Side-chain replacements in a minibinder against a SnoaL-like protein

The target was a SnoaL-like domain-containing protein from Actinomycetes.

Target sequence: MNHAHPTEHSAAAHAELRRRIDEAVDALRTKDLAALERLYTPDVVSFDIEPPLQHVGIAAKLANWARVFEVFDTVTYEVRDLTFTAGADVAFGHAFARLGGTRADGTATSGIWVRVSYGLRRIDGAWLIAHDQVSVPLDIRTGRGVVDLEP

Starting binder sequence: MQTLEEFVEEEADKEGLSEDNRRKVRWHAFFKLYGDPNGQDEDDPEIREKRRKEVLAFIERLAR

The two are predicted to dock like this:
């Protein structure tokens, strides 16, 4: 039976979860697919901002990132308001993120703000991303995503 | 008037780009419309011309 104080357990888990996301951000900025692979469960389910409806498994997830990496010469990635709720071996979180970068023509973009949700499992002492979702709000009047909101 | 999105599809067809490369071009163009300081400033002829030249160069890079 676990008798640890919930606040102390949660604080340690939050620190580990934040480090995990920091590692993901660093891997994106360096286009390090091998590092990204180690951050996810092999059976990750990912909902991206565009079709298809889902990406199932780490191979599909990495192929999607590789495509993104071809759009930019250098990648920038900003995260705001990252928050977690953690149990002993399952956690969820959410944040706002903005992926951008520089292009071969010398121009740059900061990107658009998206909502990111995470589901994580603790496996062999490590927190791994088992699910993530990237979204923008839908304007039901037009049927279009809203891409100009800011946190 | 032809949108940047329509321009992308037309030029990708001319170059015979794979679906994977078309998705890259669509993202490249998307960030010009929504992620740049000028936003959706397609009413400005100079911005329209510059963006189309940049997209075409990106497409030619992918086709190499």
């Amino acid at each position: 039976m676990n008798h640890a104080h919930p606040t102390e357990h949660s604080a340690a888990a939050h620190a580990e979860l934040r480090r995990r996301i920091d590692e993901a951000v660093d891997a994106l900025r360096t286009k390090d697919l091998a590092a990204l692979e180690r951050l996810y469960t092999p059976d990750v389910v990912s909902f991206d901002i565009e079709p298809p409806l889902q990406h199932v498994g780490i191979a599909a997830k990495l192929a999607n990132w590789a495509r993104v990496f071809e759009v930019f010469d250098t990648v920038t990635y900003e995260v705001r308001d990252l928050t977690f709720t953690a149990g002993a071996d399952v956690a969820f979180g959410h944040a706002f993120a903005r992926l951008g970068g520089t292009r071969a023509d010398g121009t740059a973009t900061s990107g658009i703000w998206v909502r990111v949700s995470y589901g994580l499992r603790r496996i062999d002492g490590a927190w791994l991303i088992a699910h993530d979702q990237v979204s923008v709000p839908l304007d039901i009047r037009t049927g279009r995503g809203v891409v100009d909101l800011e946190p | 008037m032809q949108t940047l999105e329509e321009f992308v599809e037309e030029e990708a067809d001319k170059e015979g780009l794979s679906e994977d490369n078309r998705r890259k071009v669509r993202w490249h163009a998307f960030f010009k419309l929504y992620g740049d300081p000028n936003g959706q400033d397609e009413d400005d002829p100079e911005i329209r011309e510059k963006r189309r030249k940049e997209v075409l160069a990106f497409i030619e890079r992918l086709a190499r």

All structures and effects on binding described here were computed predictions, presumably reasonable but never measured.

The first trial changed the binder's Trp27 to Arg and Phe30 to Glu, both in helix 2. Trp27 had rested against the target's Ile49, Glu50 and Val71, with a hydrogen bond to Glu50, and Phe30 against its Ile112 and Val147. The variant was predicted to bind worse, so the starting design remained the template, the best design so far. No reliable complex emerged, probably because charged groups suited these largely nonpolar patches poorly.

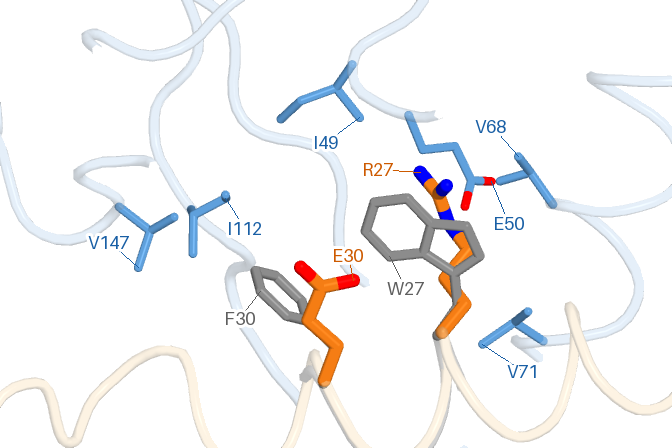
Trp27 to Arg and Phe30 to Glu are overlaid on the template's pose, with old side chains gray, new ones orange, and target residues, including Ile49, Glu50 and Ile112, blue. These views use one predicted model apiece and draw its polar contacts as dashes; the text goes by what most predictions agree on, which may be fewer bonds.

The second trial combined Phe30 to Lys with two helix 3 replacements, Phe58 to Asn and Arg61 to Val. Phe30 had covered the target's Ile112 and Val147, Phe58 had grazed its Glu70 and Val71, and Arg61 had formed a salt bridge with its Asp73. A predicted loss left the template unchanged. The variant could not be placed with confidence, perhaps for want of two aromatic rings and an ion pair.

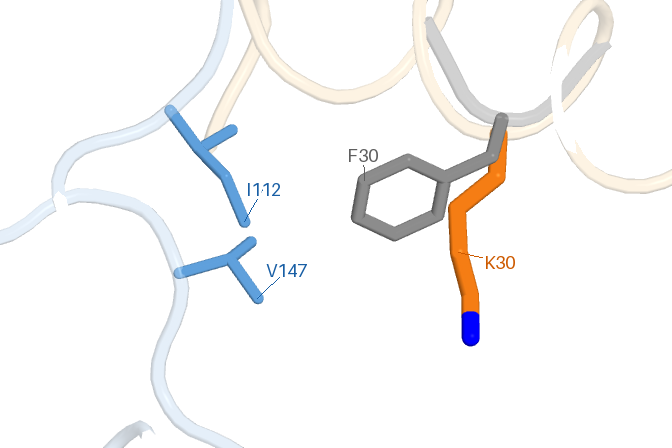
Phe30 to Lys is overlaid on the template's pose beside target Ile112 and Val147.

Next came Arg23 to Tyr, Trp27 to His and Lys32 to Tyr, all in helix 2. Arg23 had paired with the target's Glu50, which Trp27 also touched, and Lys32 with its Asp105. Predicted binding was worse, and the replacements were dropped. With the binding mode uncertain, lost salt bridges and a smaller ring at position 27 were only possible causes.

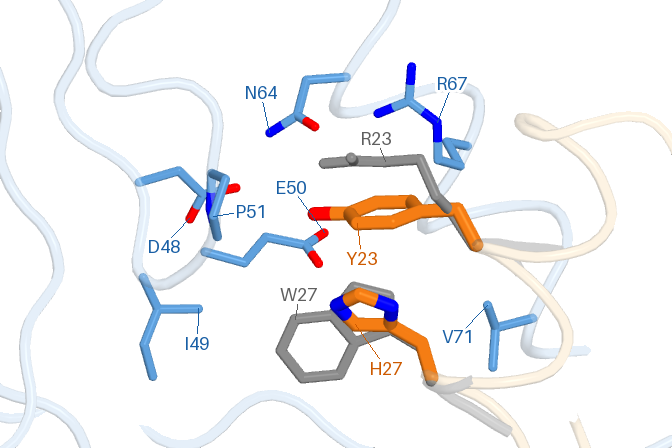
Arg23 to Tyr and Trp27 to His are overlaid on the template's pose near target Ile49, Glu50 and Arg67.

The fourth trial changed Lys24 to Thr in helix 2 and Lys50 to Arg in helix 3. Lys24 had lain against the target's Arg67 and Glu70, while Lys50 had just reached its Thr107. This variant was predicted to bind better and became the template. Thr24 only brushed target Arg67, Glu70 and Val71, and Arg50 made no lasting contact, so the contacts did not explain the gain.

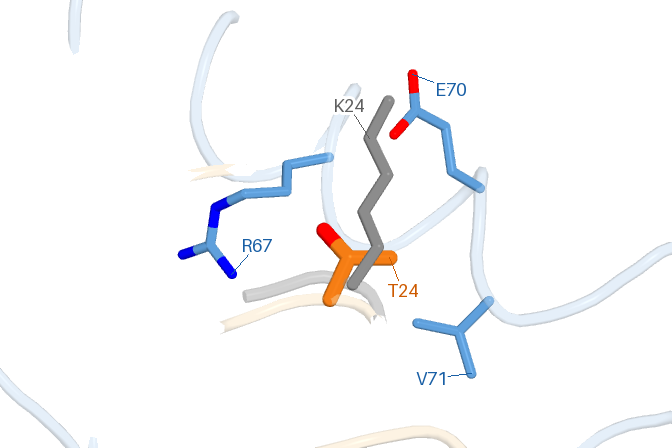
Lys24 to Thr is shown with target Arg67, Glu70 and Val71.

In the fifth trial, Glu15 to Ala accompanied Lys32 to Gln. Glu15, in helix 1, had no steady partner on the target; Lys32 had bridged to target Asp105 while sitting near the positive Arg103. The predicted gain was large, and both replacements entered the template. Gln32 settled against target Arg103, and the backbone of binder Phe31, Tyr34 and Gly35 gained hydrogen bonds to target Arg103, Thr109 and Ser110, respectively. Relief of charge repulsion may have outweighed the lost salt bridge, although neither replacement was tested alone.

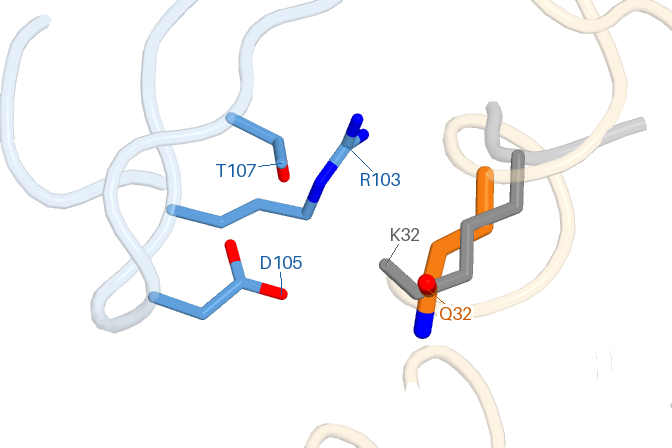
Lys32 to Gln is shown with target Arg103, Asp105 and Thr107.

The sixth trial altered helix 2 with Asp20 to Asn, Thr24 to Lys and His28 to Leu. Asp20 had formed a salt bridge with target Arg67, which Thr24 touched lightly, and His28 had leaned on target Arg103. Predicted binding was about the same, and the template was kept. Asn20 hydrogen-bonded to the target's Arg67, Lys24 paired with its Glu70, and Leu28 met its Val71 and Arg103. Losses elsewhere, including the backbone hydrogen bond from binder Phe31, may have offset these contacts.

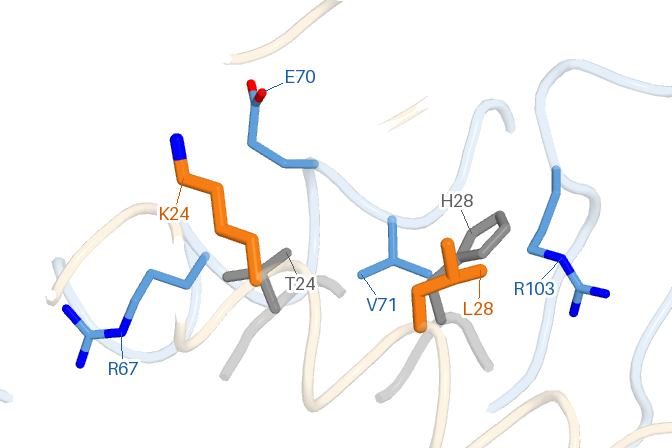
Thr24 to Lys and His28 to Leu are shown with target Arg67, Glu70, Val71 and Arg103.

The seventh trial paired Arg23 to Tyr with Glu54 to Lys. Arg23 now only skimmed target Glu50 and Pro51, whereas Glu54, in helix 3, lay against target Arg103 and Asp105 and hydrogen-bonded to the backbone of Ala104 and Asp105. The variant was predicted to bind far worse and was discarded. It had no dependable pose, plausibly because lysine could not accept those hydrogen bonds and brought positive charge toward Arg103, though Tyr23 may have contributed.

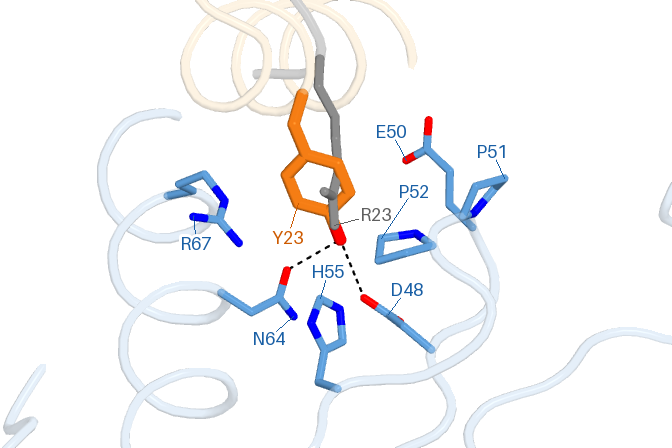
Arg23 to Tyr is shown near target Glu50, Pro51 and Arg67.

The eighth trial introduced Trp27 to Tyr, Gly35 to Gln and Phe58 to Ala. Trp27 had contacted target Ile49 and Glu50, the loop residue Gly35 had hydrogen-bonded through its backbone to target Thr109 and Ser110, and Phe58 had covered target Glu70 and Val71. Predicted binding hardly changed, and the template stood. The binder shifted, with Tyr27 hydrogen-bonding to the target's Asp48 and Asn64 and Gln35 to its Thr109. These bonds perhaps compensated for packing lost at binder positions 30 and 58.

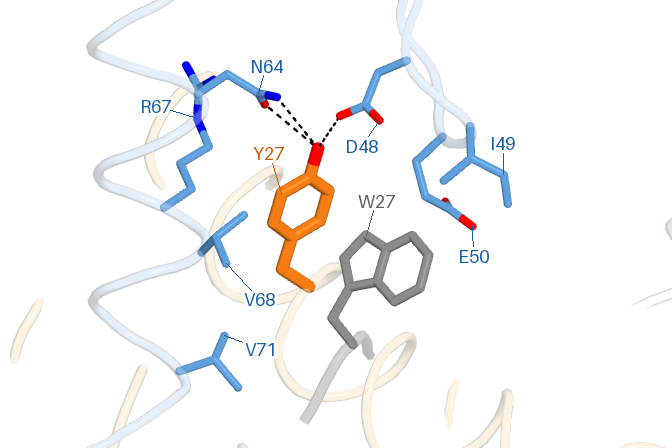
Trp27 to Tyr is shown among target Asp48, Glu50, Asn64, Arg67 and Val68.

Thr24 to Lys returned in the ninth trial, with Leu33 to Ile in the same helix. Thr24 had grazed target Arg67, Glu70 and Val71, and Leu33 had made no steady contact. The result was a predicted loss, and neither was kept. Lys24 again formed a salt bridge with target Glu70, but binder Arg50 lost one it had by then acquired with target Asp105. That loss, or the poorer helix-forming tendency of Ile33, which stayed off the target, may have been responsible.

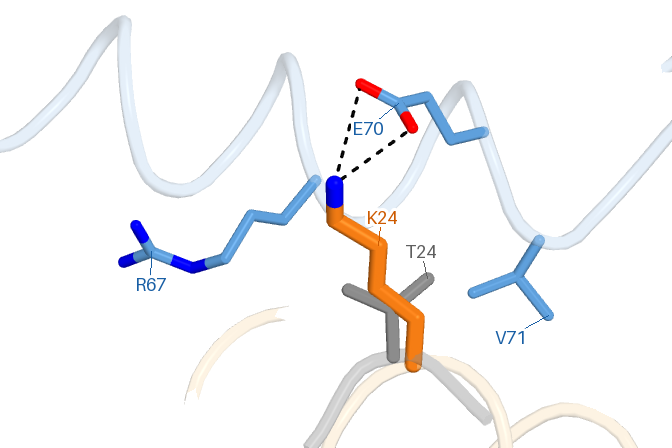
Thr24 to Lys is shown beside target Arg67, Glu70 and Val71.

The tenth trial changed Asp36 to Leu, in the loop, and Arg50 to Ala. The old residues had formed salt bridges with target Arg103 and Asp105, respectively, and Arg50 had also touched target Thr107. A large predicted loss ruled the variant out. No convincing complex was found, suggesting that this charged stretch of the target needed at least one of its polar partners.

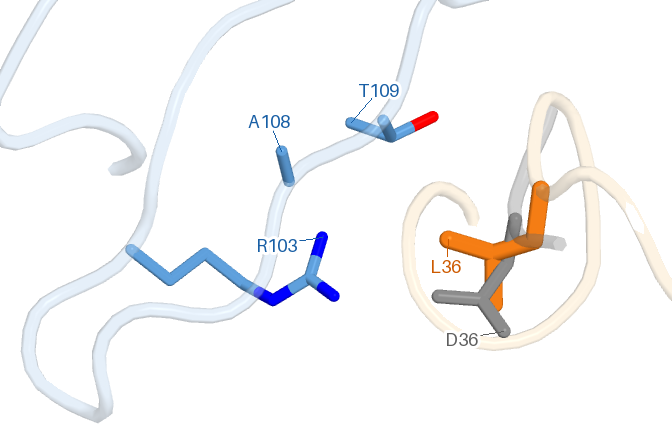
Asp36 to Leu is shown with target Arg103, Ala108 and Thr109.

The eleventh trial tested Phe58 to Tyr and Arg61 to Tyr. Phe58 had rested on target Glu70 and Val71, while Arg61 scarcely reached target Ala104. Binding was predicted to be much worse, and the template was retained. The pose was unresolved, but an added hydroxyl near Val71 or a bulky ring at binder position 61 might have fitted poorly.

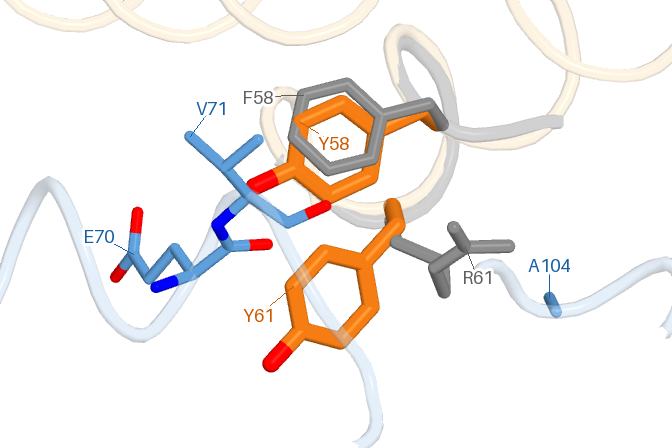
Phe58 to Tyr and Arg61 to Tyr are overlaid on the template's pose beside target Glu70, Val71 and Ala104.

The twelfth trial brought Asp20 to Phe, Arg23 to Ile and Gln32 to Arg. Asp20 had paired with the target's Arg67, Arg23 had brushed its Glu50 and Pro51, and Gln32 had lain against its Arg103. This set was rejected after a large predicted loss. There was no trustworthy pose to inspect, but removing a salt bridge and restoring positive charge near Arg103 were both plausible causes.

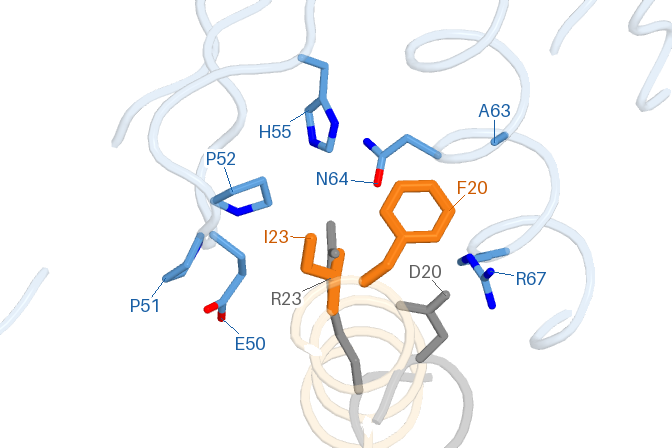
Asp20 to Phe and Arg23 to Ile are shown near target Glu50, Pro51 and Arg67.

The thirteenth trial changed Asp13 to Glu in helix 1 and Arg50 to Lys. Asp13 had no steady target contact, while Arg50 had engaged target Asp105 and Thr107. The variant was predicted to bind worse and was set aside. Glu13 remained off the interface, and Lys50 kept the salt bridge but no longer lay against Thr107, a small difference that did not clearly explain the result.

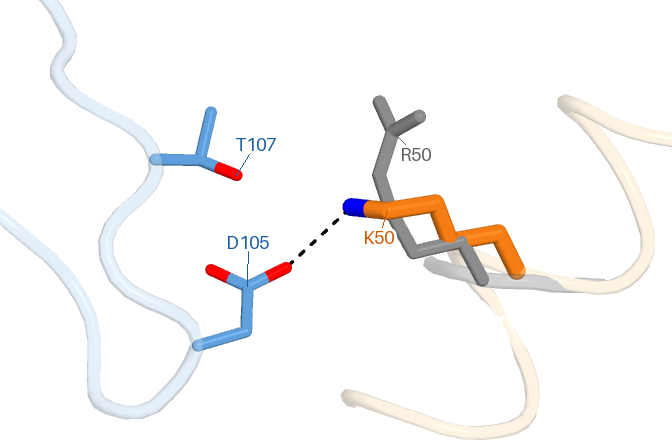
Arg50 to Lys is shown with target Asp105 and Thr107.

The fourteenth trial combined Glu5 to Phe, Thr24 to Lys and Arg50 to Lys. Glu5, in helix 1, had lacked a steady partner, Thr24 had made only glancing contacts, and Arg50 had bridged to target Asp105. Predicted binding fell sharply, leaving the template in place. Phe5 made no lasting contact and Lys24 paired with target Glu70, but Lys50 sat near target Arg103 without a salt bridge. Repulsion there, along with lost packing by binder Glu54, may have loosened this side of the interface.

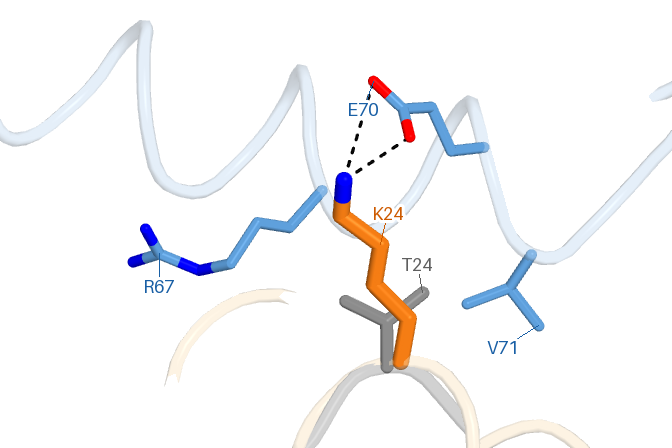
Thr24 to Lys is shown next to target Arg67, Glu70 and Val71.

The fifteenth trial changed Phe30 to Tyr, Phe31 to Tyr and Arg61 to Glu. Phe30 had contacted the target's Ile112 and Val147, Phe31 its Phe72, Thr109 and Gly111, and Arg61, faintly, its Ala104. The predicted loss was large, and none was carried forward. The binder could not be reliably positioned. Burying hydroxyls against nonpolar residues was a likely cost, though the charge reversal could not be excluded.

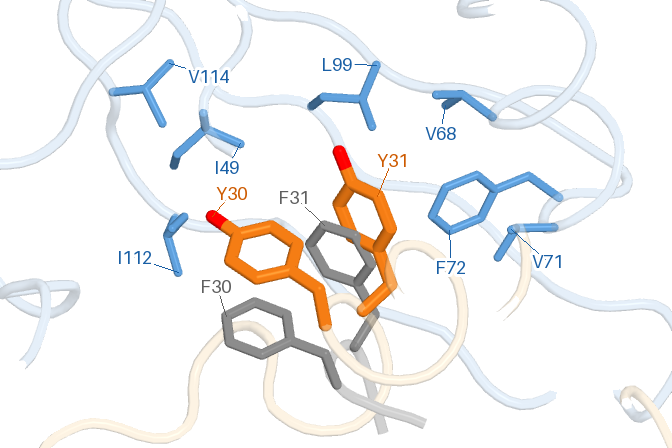
Phe30 to Tyr and Phe31 to Tyr are shown among target Ile49, Phe72, Leu99 and Ile112.

The sixteenth trial joined His28 to Leu and Ala29 to Val with Arg50 to Lys. His28 had leaned on target Arg103, Ala29 had no steady contact, and Arg50 had engaged target Asp105 and Thr107. The variant was predicted to bind far better and became the template. Leu28 met target Val71, Lys50 hydrogen-bonded to target Thr107, and Val29 stayed off the interface. Binder Arg23 and Thr24 gained packing against target Arg67, while Trp27 lost its hydrogen bond to target Glu50 and Phe30 left target Val147. Helix 2 seemed to have found a better nonpolar fit. Since Leu28 and Lys50 had each appeared earlier without a gain, Val29 or the combination may have mattered.

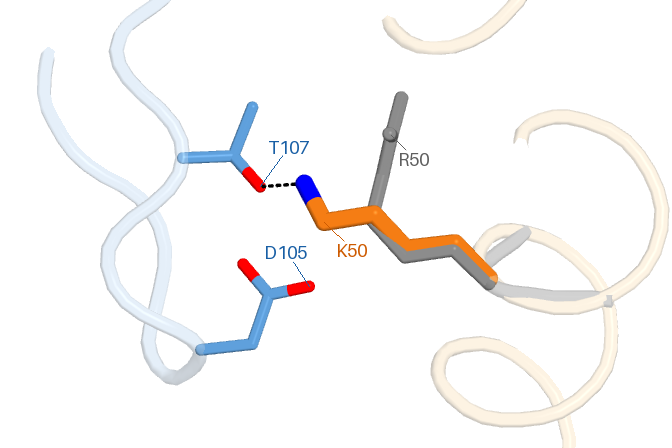
Arg50 to Lys is shown beside target Asp105 and Thr107, with the previous binder overlaid on the new pose.

This design was the best overall, predicted to bind far better than the start through a confidently modelled interface. It carried Glu15 to Ala, Lys24 to Thr, His28 to Leu, Ala29 to Val and Lys32 to Gln, with position 50 back at lysine.

Final binder sequence: MQTLEEFVEEEADKAGLSEDNRRTVRWLVFFQLYGDPNGQDEDDPEIREKRRKEVLAFIERLAR

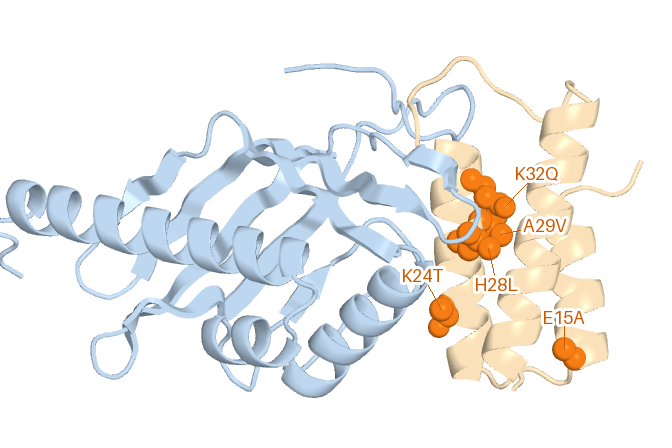
The final complex is shown with the target pale blue, the binder pale orange, and side chains that differ from the start as orange spheres.

The predictions favored an aromatic and nonpolar face on binder helix 2: Trp27 against the target's Asp48 to Glu50, Arg67 and Val68, with a hydrogen bond to its Asn64; Leu28 on its Val71; Phe30 on its Ile49 and Glu50; Phe31 among its Val68, Phe72 and Leu99; and Tyr34 on its Val147. From helix 3, Phe58 covered target Glu70 and Val71. Around this core they favored polar partners, with binder Asp20 and Glu54 opposite target Arg67 and Arg103, binder Gly35 and Asp36 hydrogen-bonded to target Gly111 and Ser110, and uncharged side chains at binder positions 24 and 32. The choice of lysine or arginine at position 50 appeared to depend on context.

Because replacements always came in groups, the cautions were tentative. The predictions disfavored variants that put charge at binder positions 27 or 30, added hydroxyls to the interface phenylalanines, placed positive charge near target Arg103, or traded the binder's Asp20 or Asp36 for nonpolar residues.